Researcher: The target is a BolA family transcriptional regulator from Pseudomonadota, and the binder is an antibody Fv. How does the starting design sit?

Target: MKAVDIEARISAGLEGAQVSVETDDEHHYFVTVIWTGFEGMAPLARQRAVYATLGDAFATGAVHALALKTWTPDQAK

Starting design: VH: QVQLVESGGGVVQPGRSLRLSCAASGFTFSKKKMHWVRQAPGKGLEWVALIRRDGSEQYYADSVKGRFTISRDNSKNTVYLQVNTLRAEDTALYYCARKVLSYKEPPINVLDYWGQGTLVTVSS VL: QSVLTQPPSVSAAPGQMVTISCSGSSSLIYVLDASWYQHLPGTAPKLLIYDTNKRPSGIPDRFSGSKSGTSVTLGITGLQTGDEADYYCGTRGLSAKDWVFGGGTKLTVL

Co-folded model of the target and the binder:
Amino acid sequence: MKAVDIEARISAGLEGAQVSVETDDEHHYFVTVIWTGFEGMAPLARQRAVYATLGDAFATGAVHALALKTWTPDQAK
Amino acid sequence: QVQLVESGGGVVQPGRSLRLSCAASGFTFSKKKMHWVRQAPGKGLEWVALIRRDGSEQYYADSVKGRFTISRDNSKNTVYLQVNTLRAEDTALYYCARKVLSYKEPPINVLDYWGQGTLVTVSS
Amino acid sequence: QSVLTQPPSVSAAPGQMVTISCSGSSSLIYVLDASWYQHLPGTAPKLLIYDTNKRPSGIPDRFSGSKSGTSVTLGITGLQTGDEADYYCGTRGLSAKDWVFGGGTKLTVL
Repeated sequence: MKAVDIEARISAGLEGAQVSVETDDEHHYFVTVIWTGFEGMAPLARQRAVYATLGDAFATGAVHALALKTWTPDQAK
Repeated sequence: QVQLVESGGGVVQPGRSLRLSCAASGFTFSKKKMHWVRQAPGKGLEWVALIRRDGSEQYYADSVKGRFTISRDNSKNTVYLQVNTLRAEDTALYYCARKVLSYKEPPINVLDYWGQGTLVTVSS
Repeated sequence: QSVLTQPPSVSAAPGQMVTISCSGSSSLIYVLDASWYQHLPGTAPKLLIYDTNKRPSGIPDRFSGSKSGTSVTLGITGLQTGDEADYYCGTRGLSAKDWVFGGGTKLTVL
């Protein structure tokens, strides 16, 4: 998948998030999400919320891996 | 053992062009994004351009967009910067740098190895 | 217009410690996973710190990184005359299609 397609799915699922996606091979992605909705979430819960936006992309092999950074706006400041 | 060696700098008049080269060794060049970064006299580091590992995408700083072209030849382990329509403000030491992007924990996104630079002087 | 702000200079005596701050705009760029670079005159820039606080192999532990509030900080203890250099913070942009450096900090060891 192209980086813009991954970004679009995450942005659609996490309304109001700032999303950055970088990839060299269109199968592995370095992803950063800054979202107020992460307030009160532990790291694993944040990861699950982001993964949920991608649907079956892992199962189909369109996405092999995400290196994921998740912040609230206050944590990113 | 990682080595990056820039060349092609020199003294030129405004409006002229140079082709800068960066020869790489000691790593799998075709798997790494490459960047150009410059430093004008008395100034800080300024990012100039980057190129995707397969050469398919290139991005530029606004200050050089439309005048500079980054390219690479993976068979020669070399990244290039074509610097056209040179201006006095392009006078700088030009570095190439290797981008490392790791998708494993901890994720890495850095410019981890740099060359010594090649000097471009634009003098009228 | 710089999006990463560093003090223009810092100084301290040999054996002392110094810190160098780096902060970004919350509306344009965050200091997300900052890296620090040492630039000794006449040499290649050198990676000192990545992912805010991690050292590459070969970097002594007197170099450290931290994040506090809206900024990241490079710490240098046990200052040596050879540490006299320019220091830059750097990060990727949010678009992932560029790179950004701070304005740089000149360290003088007196």

Modeller: All structures and binding outcomes here are predictions from modelled complexes, not measurements. Numbering is sequential along each chain; residues marked heavy or light are the antibody's, and the rest are the target's.

The antibody covers a set of strands and the acidic loop from Thr23 to Glu26. Heavy Lys33 and heavy Lys99 form salt bridges with Glu22, while CDR-H3 gathers around Phe30. The light chain reaches Gln18, Ser20, Ile34, Lys69, Trp71 and the C-terminal end.

Researcher: What does heavy L101F/Y103G do in CDR-H3?

Modeller: Predicted affinity falls. Heavy Leu101 lies against Glu22 and Phe30, and heavy Tyr103 covers His28, Tyr29 and Phe30 while hydrogen-bonding to the Asp24 backbone. The variant has no reliable pose. Glycine removes a whole ring, but the two effects cannot be separated.

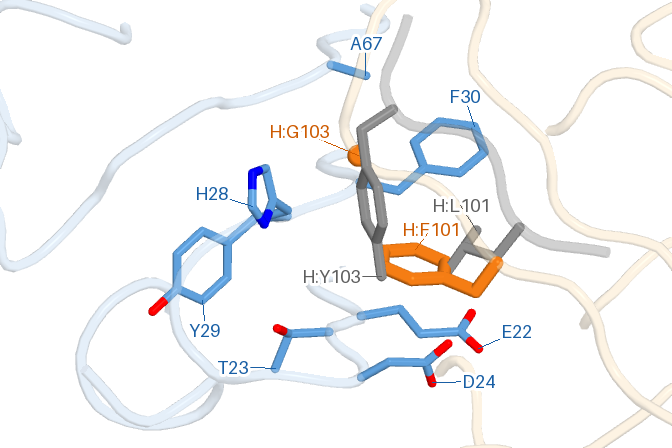
Heavy L101F/Y103G near Glu22, His28 and Phe30, with old side chains gray, new ones orange and target residues blue. Here and below, any dashes link polar atoms that lie close in one sampled model; the text goes by what most predictions agree on, which may be fewer bonds.

Researcher: And light Y30Q, in CDR-L1?

Modeller: The calculation disfavors it. The tyrosine hydrogen-bonds to Gln18 and rests against Ile34, Ala76 and Lys77; with glutamine, placement becomes uncertain. Glutamine can still hydrogen-bond, so the broad ring is probably what is missed.

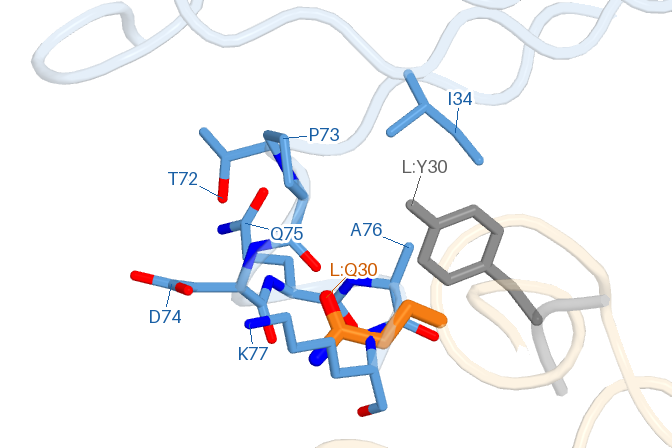
Light Y30Q, overlaid on the earlier pose, near Ile34, Ala76 and Lys77.

Researcher: What about heavy L101Y with light Y30H/L32I?

Modeller: It underperforms in silico. The replacements alter contacts with Phe30, Ile34 and Trp71 together, and no dependable pose emerges. Losing light Tyr30 again is one plausible cause.

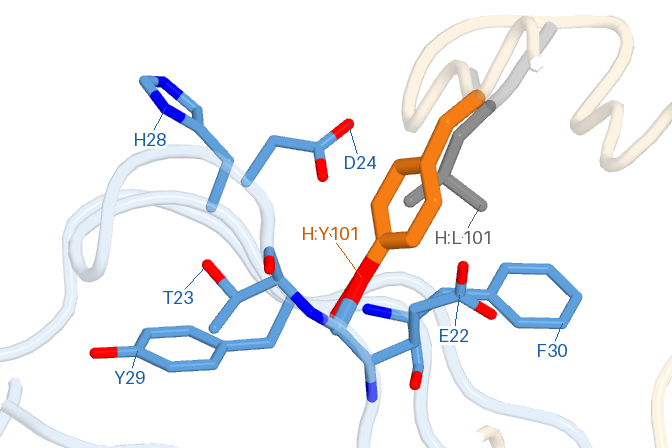
Heavy L101Y beside Glu22, Asp24 and Phe30.

Researcher: How does heavy R52H, in CDR-H2, fare with light V31I, in CDR-L1?

Modeller: Predicted affinity rises, making this the best design so far. The arginine's salt bridge to Glu26 goes, and neither new residue holds a lasting contact. The pose shifts: heavy Asp54 pairs with Lys2 but nears the like-charged Glu26, heavy Leu101 reaches Thr23, and heavy Lys33 loses its salt bridges. These changes do not clearly explain the gain.

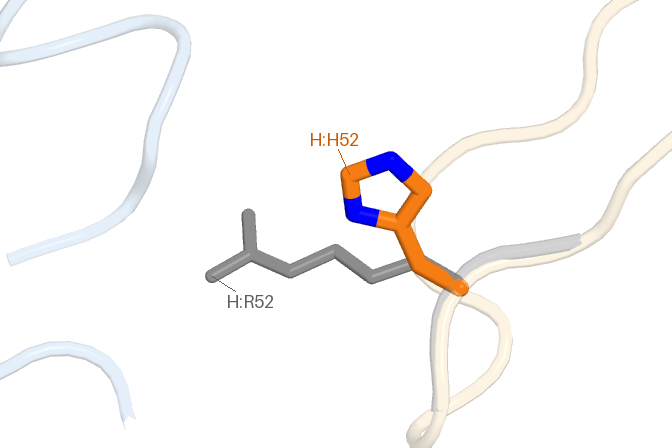
Heavy R52H, with the old binder overlaid on the new pose and no target residue close enough to draw.

Researcher: From there, heavy S56P/S102F with light D33S?

Modeller: This is expected to reduce affinity. Proline cannot keep heavy Ser56's hydrogen bond to Lys2, and none of the new residues engages the target. Heavy Glu105 reaches Lys69, but heavy Tyr103 leaves Phe30.

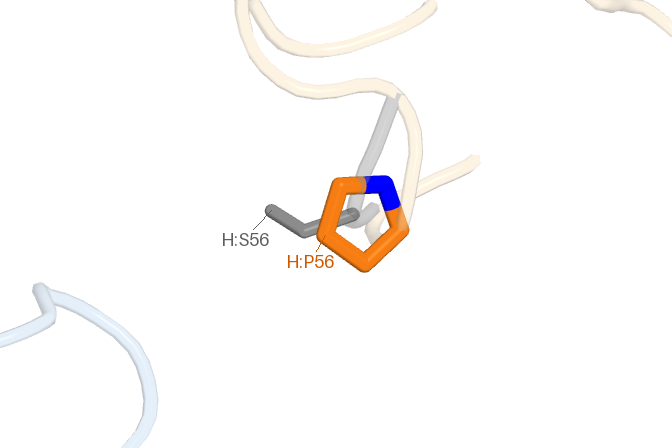
Heavy S56P, with the old binder overlaid on the new pose and no target residue within drawing range.

Researcher: What happens with light L94F, in CDR-L3?

Modeller: The calculation favors it, and it is carried forward. Leucine only grazes Gln18 and Ser20. Phenylalanine spreads over Gln18, Val19, Ser20 and Ile34, and its backbone hydrogen-bonds to Ser20. A flat ring seems to suit this strand surface. Heavy Lys33 regains its salt bridges and light Asp33 pairs with Lys69, though salt bridges to Lys2 and Glu7 go.

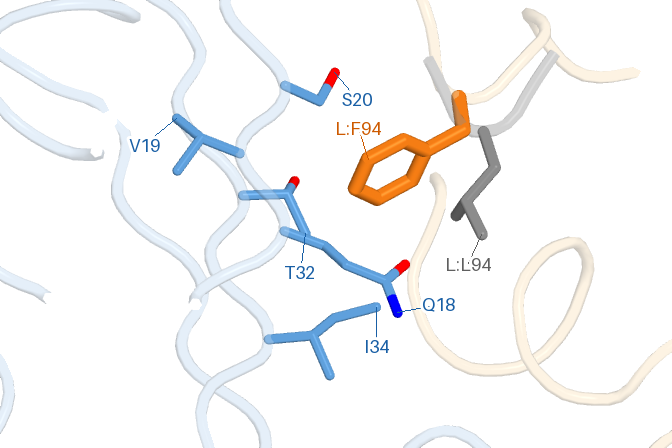
Light L94F beside Gln18, Val19, Ser20 and Ile34.

Researcher: And light I31V/A96R?

Modeller: Predicted affinity drops. Valine keeps the isoleucine's contacts with Trp71 and Ala76 and adds Ile34. Light Ala96 sits against Glu22, yet arginine there finds no stable partner despite its complementary charge. It may be too long, though it is not tested alone.

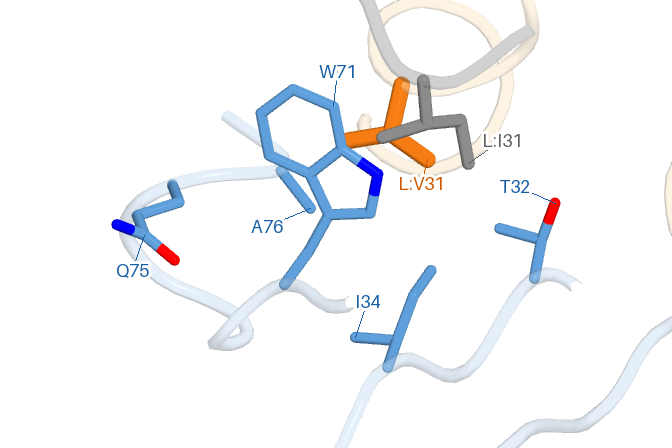
Light I31V near Ile34, Trp71 and Ala76.

Researcher: What about light L32A by itself?

Modeller: It is disfavored by the calculation. The leucine merely brushes Thr32, and alanine loses that. Light Thr70 gains contact with Lys77, while heavy Lys33 loses a hydrogen bond to the Thr23 backbone, so the cost may be indirect.

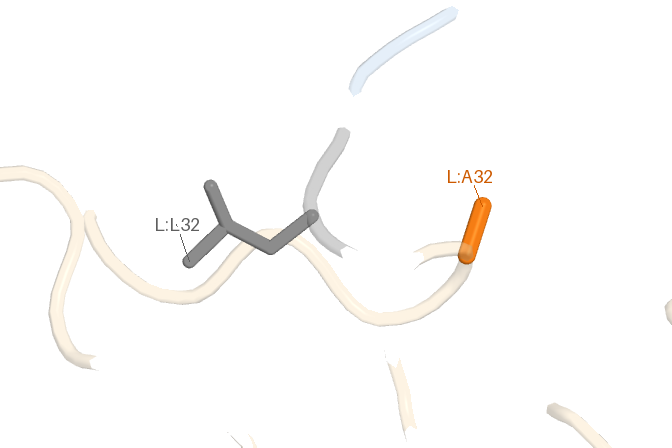
Light L32A, with the old binder overlaid on the new pose and no target residue near enough to show.

Researcher: How does light R92M, in CDR-L3, compare?

Modeller: It underperforms in silico. In the best design so far, the arginine hydrogen-bonds to Ser20 and forms a salt bridge with Glu22. Uncharged methionine still touches Glu22 but makes neither bond.

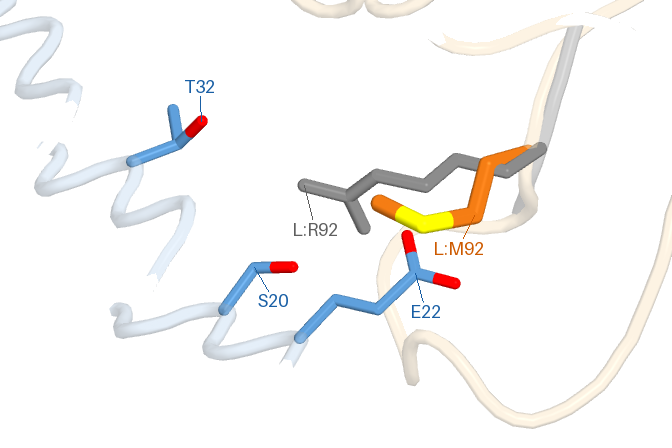
Light R92M beside Ser20, Glu22 and Thr32.

Researcher: And light R92S?

Modeller: Predicted affinity falls sharply, and the complex has no trustworthy pose. Serine gives up the reach that methionine keeps, as well as the charge, suggesting that both matter.

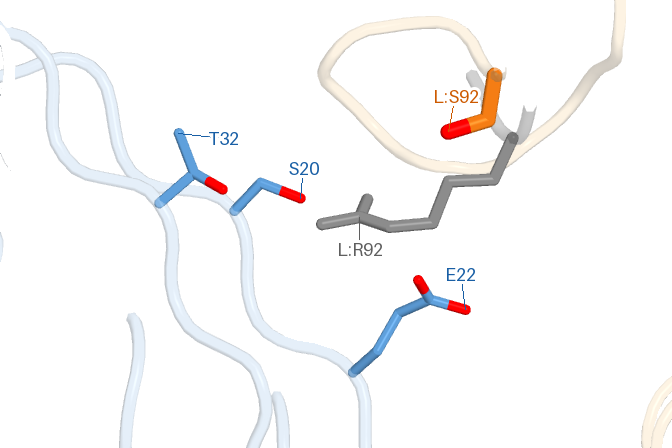
Light R92S with Ser20, Glu22 and Thr32.

Researcher: What comes of heavy I108P with light I31Y/D33E?

Modeller: The calculation disfavors them. Tyrosine adds contact with Ile34, but glutamate drops light Asp33's salt bridge to Lys69, and proline loses a faint touch on Phe30. The pose shifts, separating heavy Lys33 from Glu22 and bringing heavy Asp54 near Glu26. A new salt bridge to Glu7 apparently does not compensate.

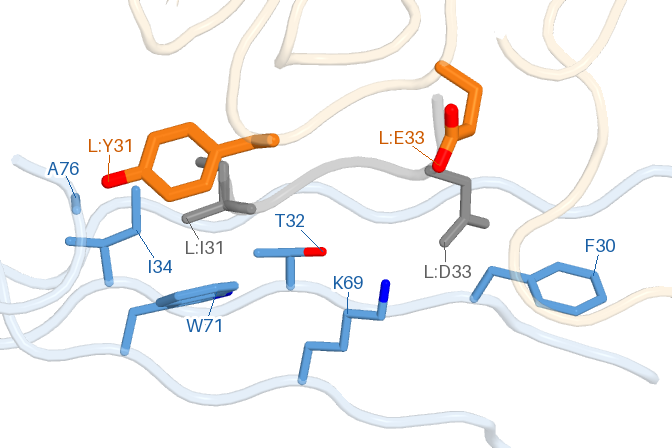
Light I31Y/D33E near Ile34, Lys69, Trp71 and Ala76.

Researcher: And heavy N109Y with light I31T?

Modeller: They are expected to reduce affinity greatly. Heavy Asn109 hydrogen-bonds to Glu22, and light Ile31 leans on Trp71 and Ala76. The variant cannot be placed reliably. Crowding at Glu22 or added polarity beside Trp71 could be responsible.

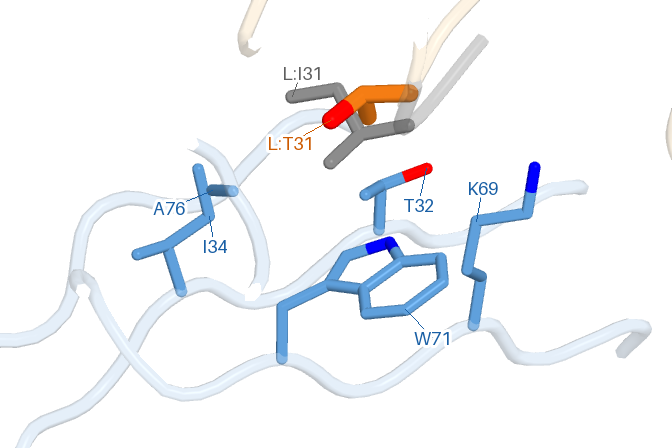
Light I31T near Ile34, Trp71 and Ala76.

Researcher: What does heavy L101Y/Y103L do?

Modeller: Predicted affinity is essentially unchanged, so the best design so far stays. The new tyrosine keeps Glu22, Thr23 and Asp24 but leaves Phe30; the new leucine keeps Phe30 but leaves His28. In a shifted pose, heavy Lys33 loses its salt bridges while others form with Lys2 and Glu7, perhaps balancing out.

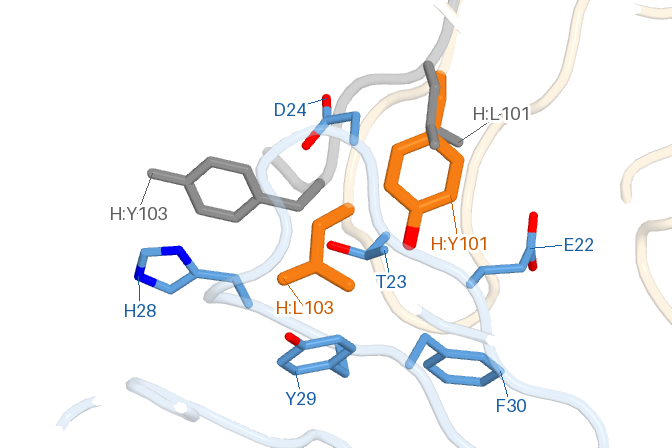
Heavy L101Y/Y103L near Glu22, His28 and Phe30, with the old binder overlaid on the new pose.

Researcher: And light F94Y?

Modeller: It underperforms badly in silico. The backbone bond to Ser20 survives and a hydrogen bond to the Val19 backbone appears, but the ring's packing across Gln18, Val19, Ser20 and Ile34 is lost. Accommodating the hydroxyl probably displaces the ring.

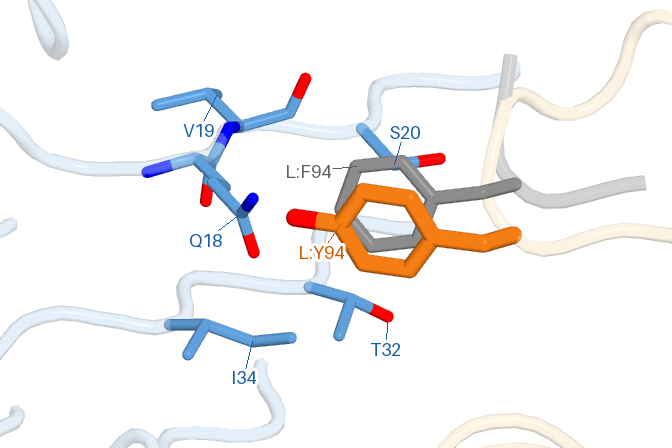
Light F94Y beside Gln18, Val19, Ser20 and Ile34.

Researcher: What about heavy R53Y/P107S/V110T, across CDR-H2 and CDR-H3?

Modeller: Predicted affinity rises substantially, and all three are kept. Tyrosine stays against Asp24 but gives up the arginine's bond to that backbone and its contact with Asp25. Serine touches Phe30 as proline does, and heavy position 110 stays off the target. The contacts do not account for the gain, and no replacement can be singled out.

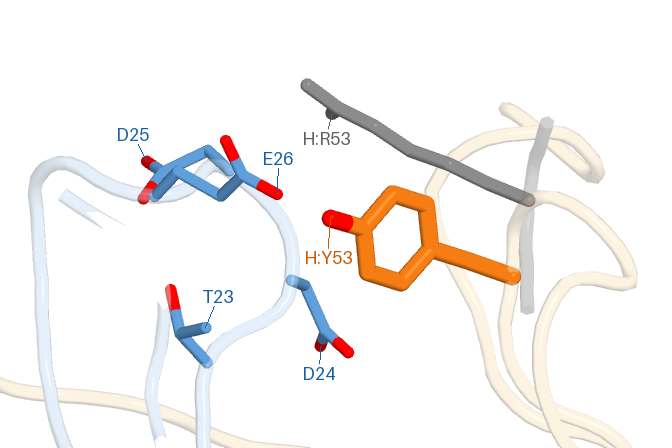
Heavy R53Y beside Asp24, Asp25 and Glu26.

Researcher: How does heavy H52Y fare with light L28N/L32A?

Modeller: The calculation favors the combination, which becomes the best design so far. Heavy Tyr52 and light Asn28, like their predecessors, have no lasting target contact. Light Ala32 keeps the leucine's contact with Trp71 and adds Ala76, including a backbone-to-backbone hydrogen bond. Light Ile31 reaches Lys77 and light Lys67 bonds to the Gln75 backbone, while light Asp33 trades Lys69 and Phe30 for Trp71.

A smaller side chain may let the loop approach more closely. But light L32A alone is disfavored in the earlier design, so any benefit appears to depend on context.

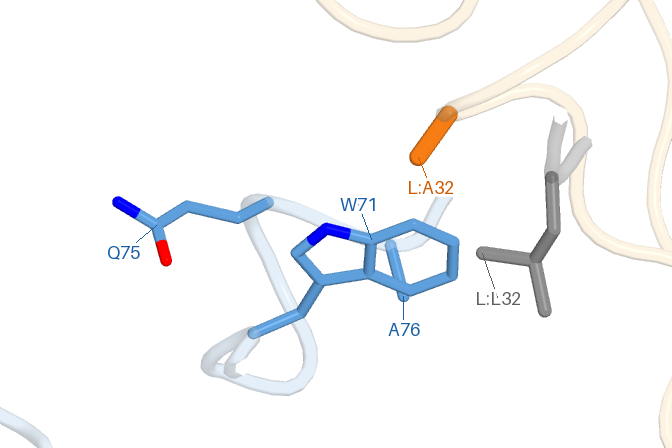
Light L32A near Trp71, Gln75 and Ala76, with the old binder overlaid on the new pose.

Researcher: And heavy K99R/Y103F with light F94I?

Modeller: Predicted affinity falls steeply. Arginine preserves the salt bridge to Glu22. Heavy Phe103 keeps the ring contacts but lacks tyrosine's hydrogen bond to the Asp24 backbone. Light Ile94 touches only Gln18, giving up the phenylalanine's broad coverage and its bond to Ser20. Either loss could contribute.

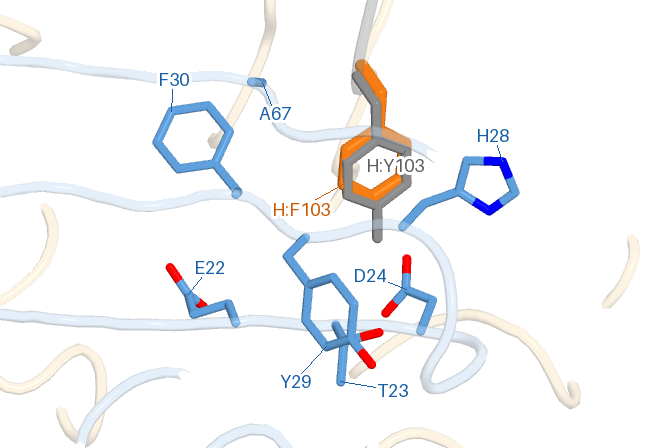
Heavy Y103F near Asp24, His28, Tyr29 and Phe30.

Researcher: Which design comes out best overall?

Modeller: The one carrying heavy R52Y/R53Y/P107S/V110T and light L28N/V31I/L32A/L94F. It far outperforms the start in silico, with a confidently modelled interface.

Final design: VH: QVQLVESGGGVVQPGRSLRLSCAASGFTFSKKKMHWVRQAPGKGLEWVALIYYDGSEQYYADSVKGRFTISRDNSKNTVYLQVNTLRAEDTALYYCARKVLSYKEPSINTLDYWGQGTLVTVSS VL: QSVLTQPPSVSAAPGQMVTISCSGSSSNIYIADASWYQHLPGTAPKLLIYDTNKRPSGIPDRFSGSKSGTSVTLGITGLQTGDEADYYCGTRGFSAKDWVFGGGTKLTVL

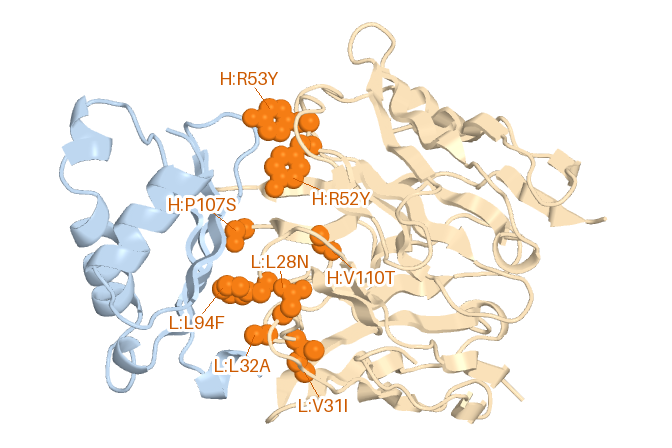
The final complex, with the target pale blue, the binder pale orange and side chains differing from the start as orange spheres.

Researcher: So what does this target want from a binder?

Modeller: The predictions favor positive charges and hydrogen-bond donors around Glu22, supplied by heavy Lys33, heavy Lys99 and heavy Asn109. Around Phe30 they favor nonpolar cover, from heavy Leu101 and heavy Tyr103, although swapping those two is tolerated.

The clearest single preferences are on the light chain: phenylalanine at 94 over Gln18 to Ser20 and Ile34, tyrosine at 30 between Gln18 and Ala76, and long, charged arginine at 92, which ends up hydrogen-bonded to Thr32. Near Trp71 and Ala76, light Ile31 and light Ala32 fit in the final combination, and light Asp51 pairs with Lys69.

The predictions argue against adding a hydroxyl to light Phe94, shortening or neutralizing light Arg92, and giving up light Tyr30. They also caution against judging by salt bridges alone, since favored variants sometimes lose them.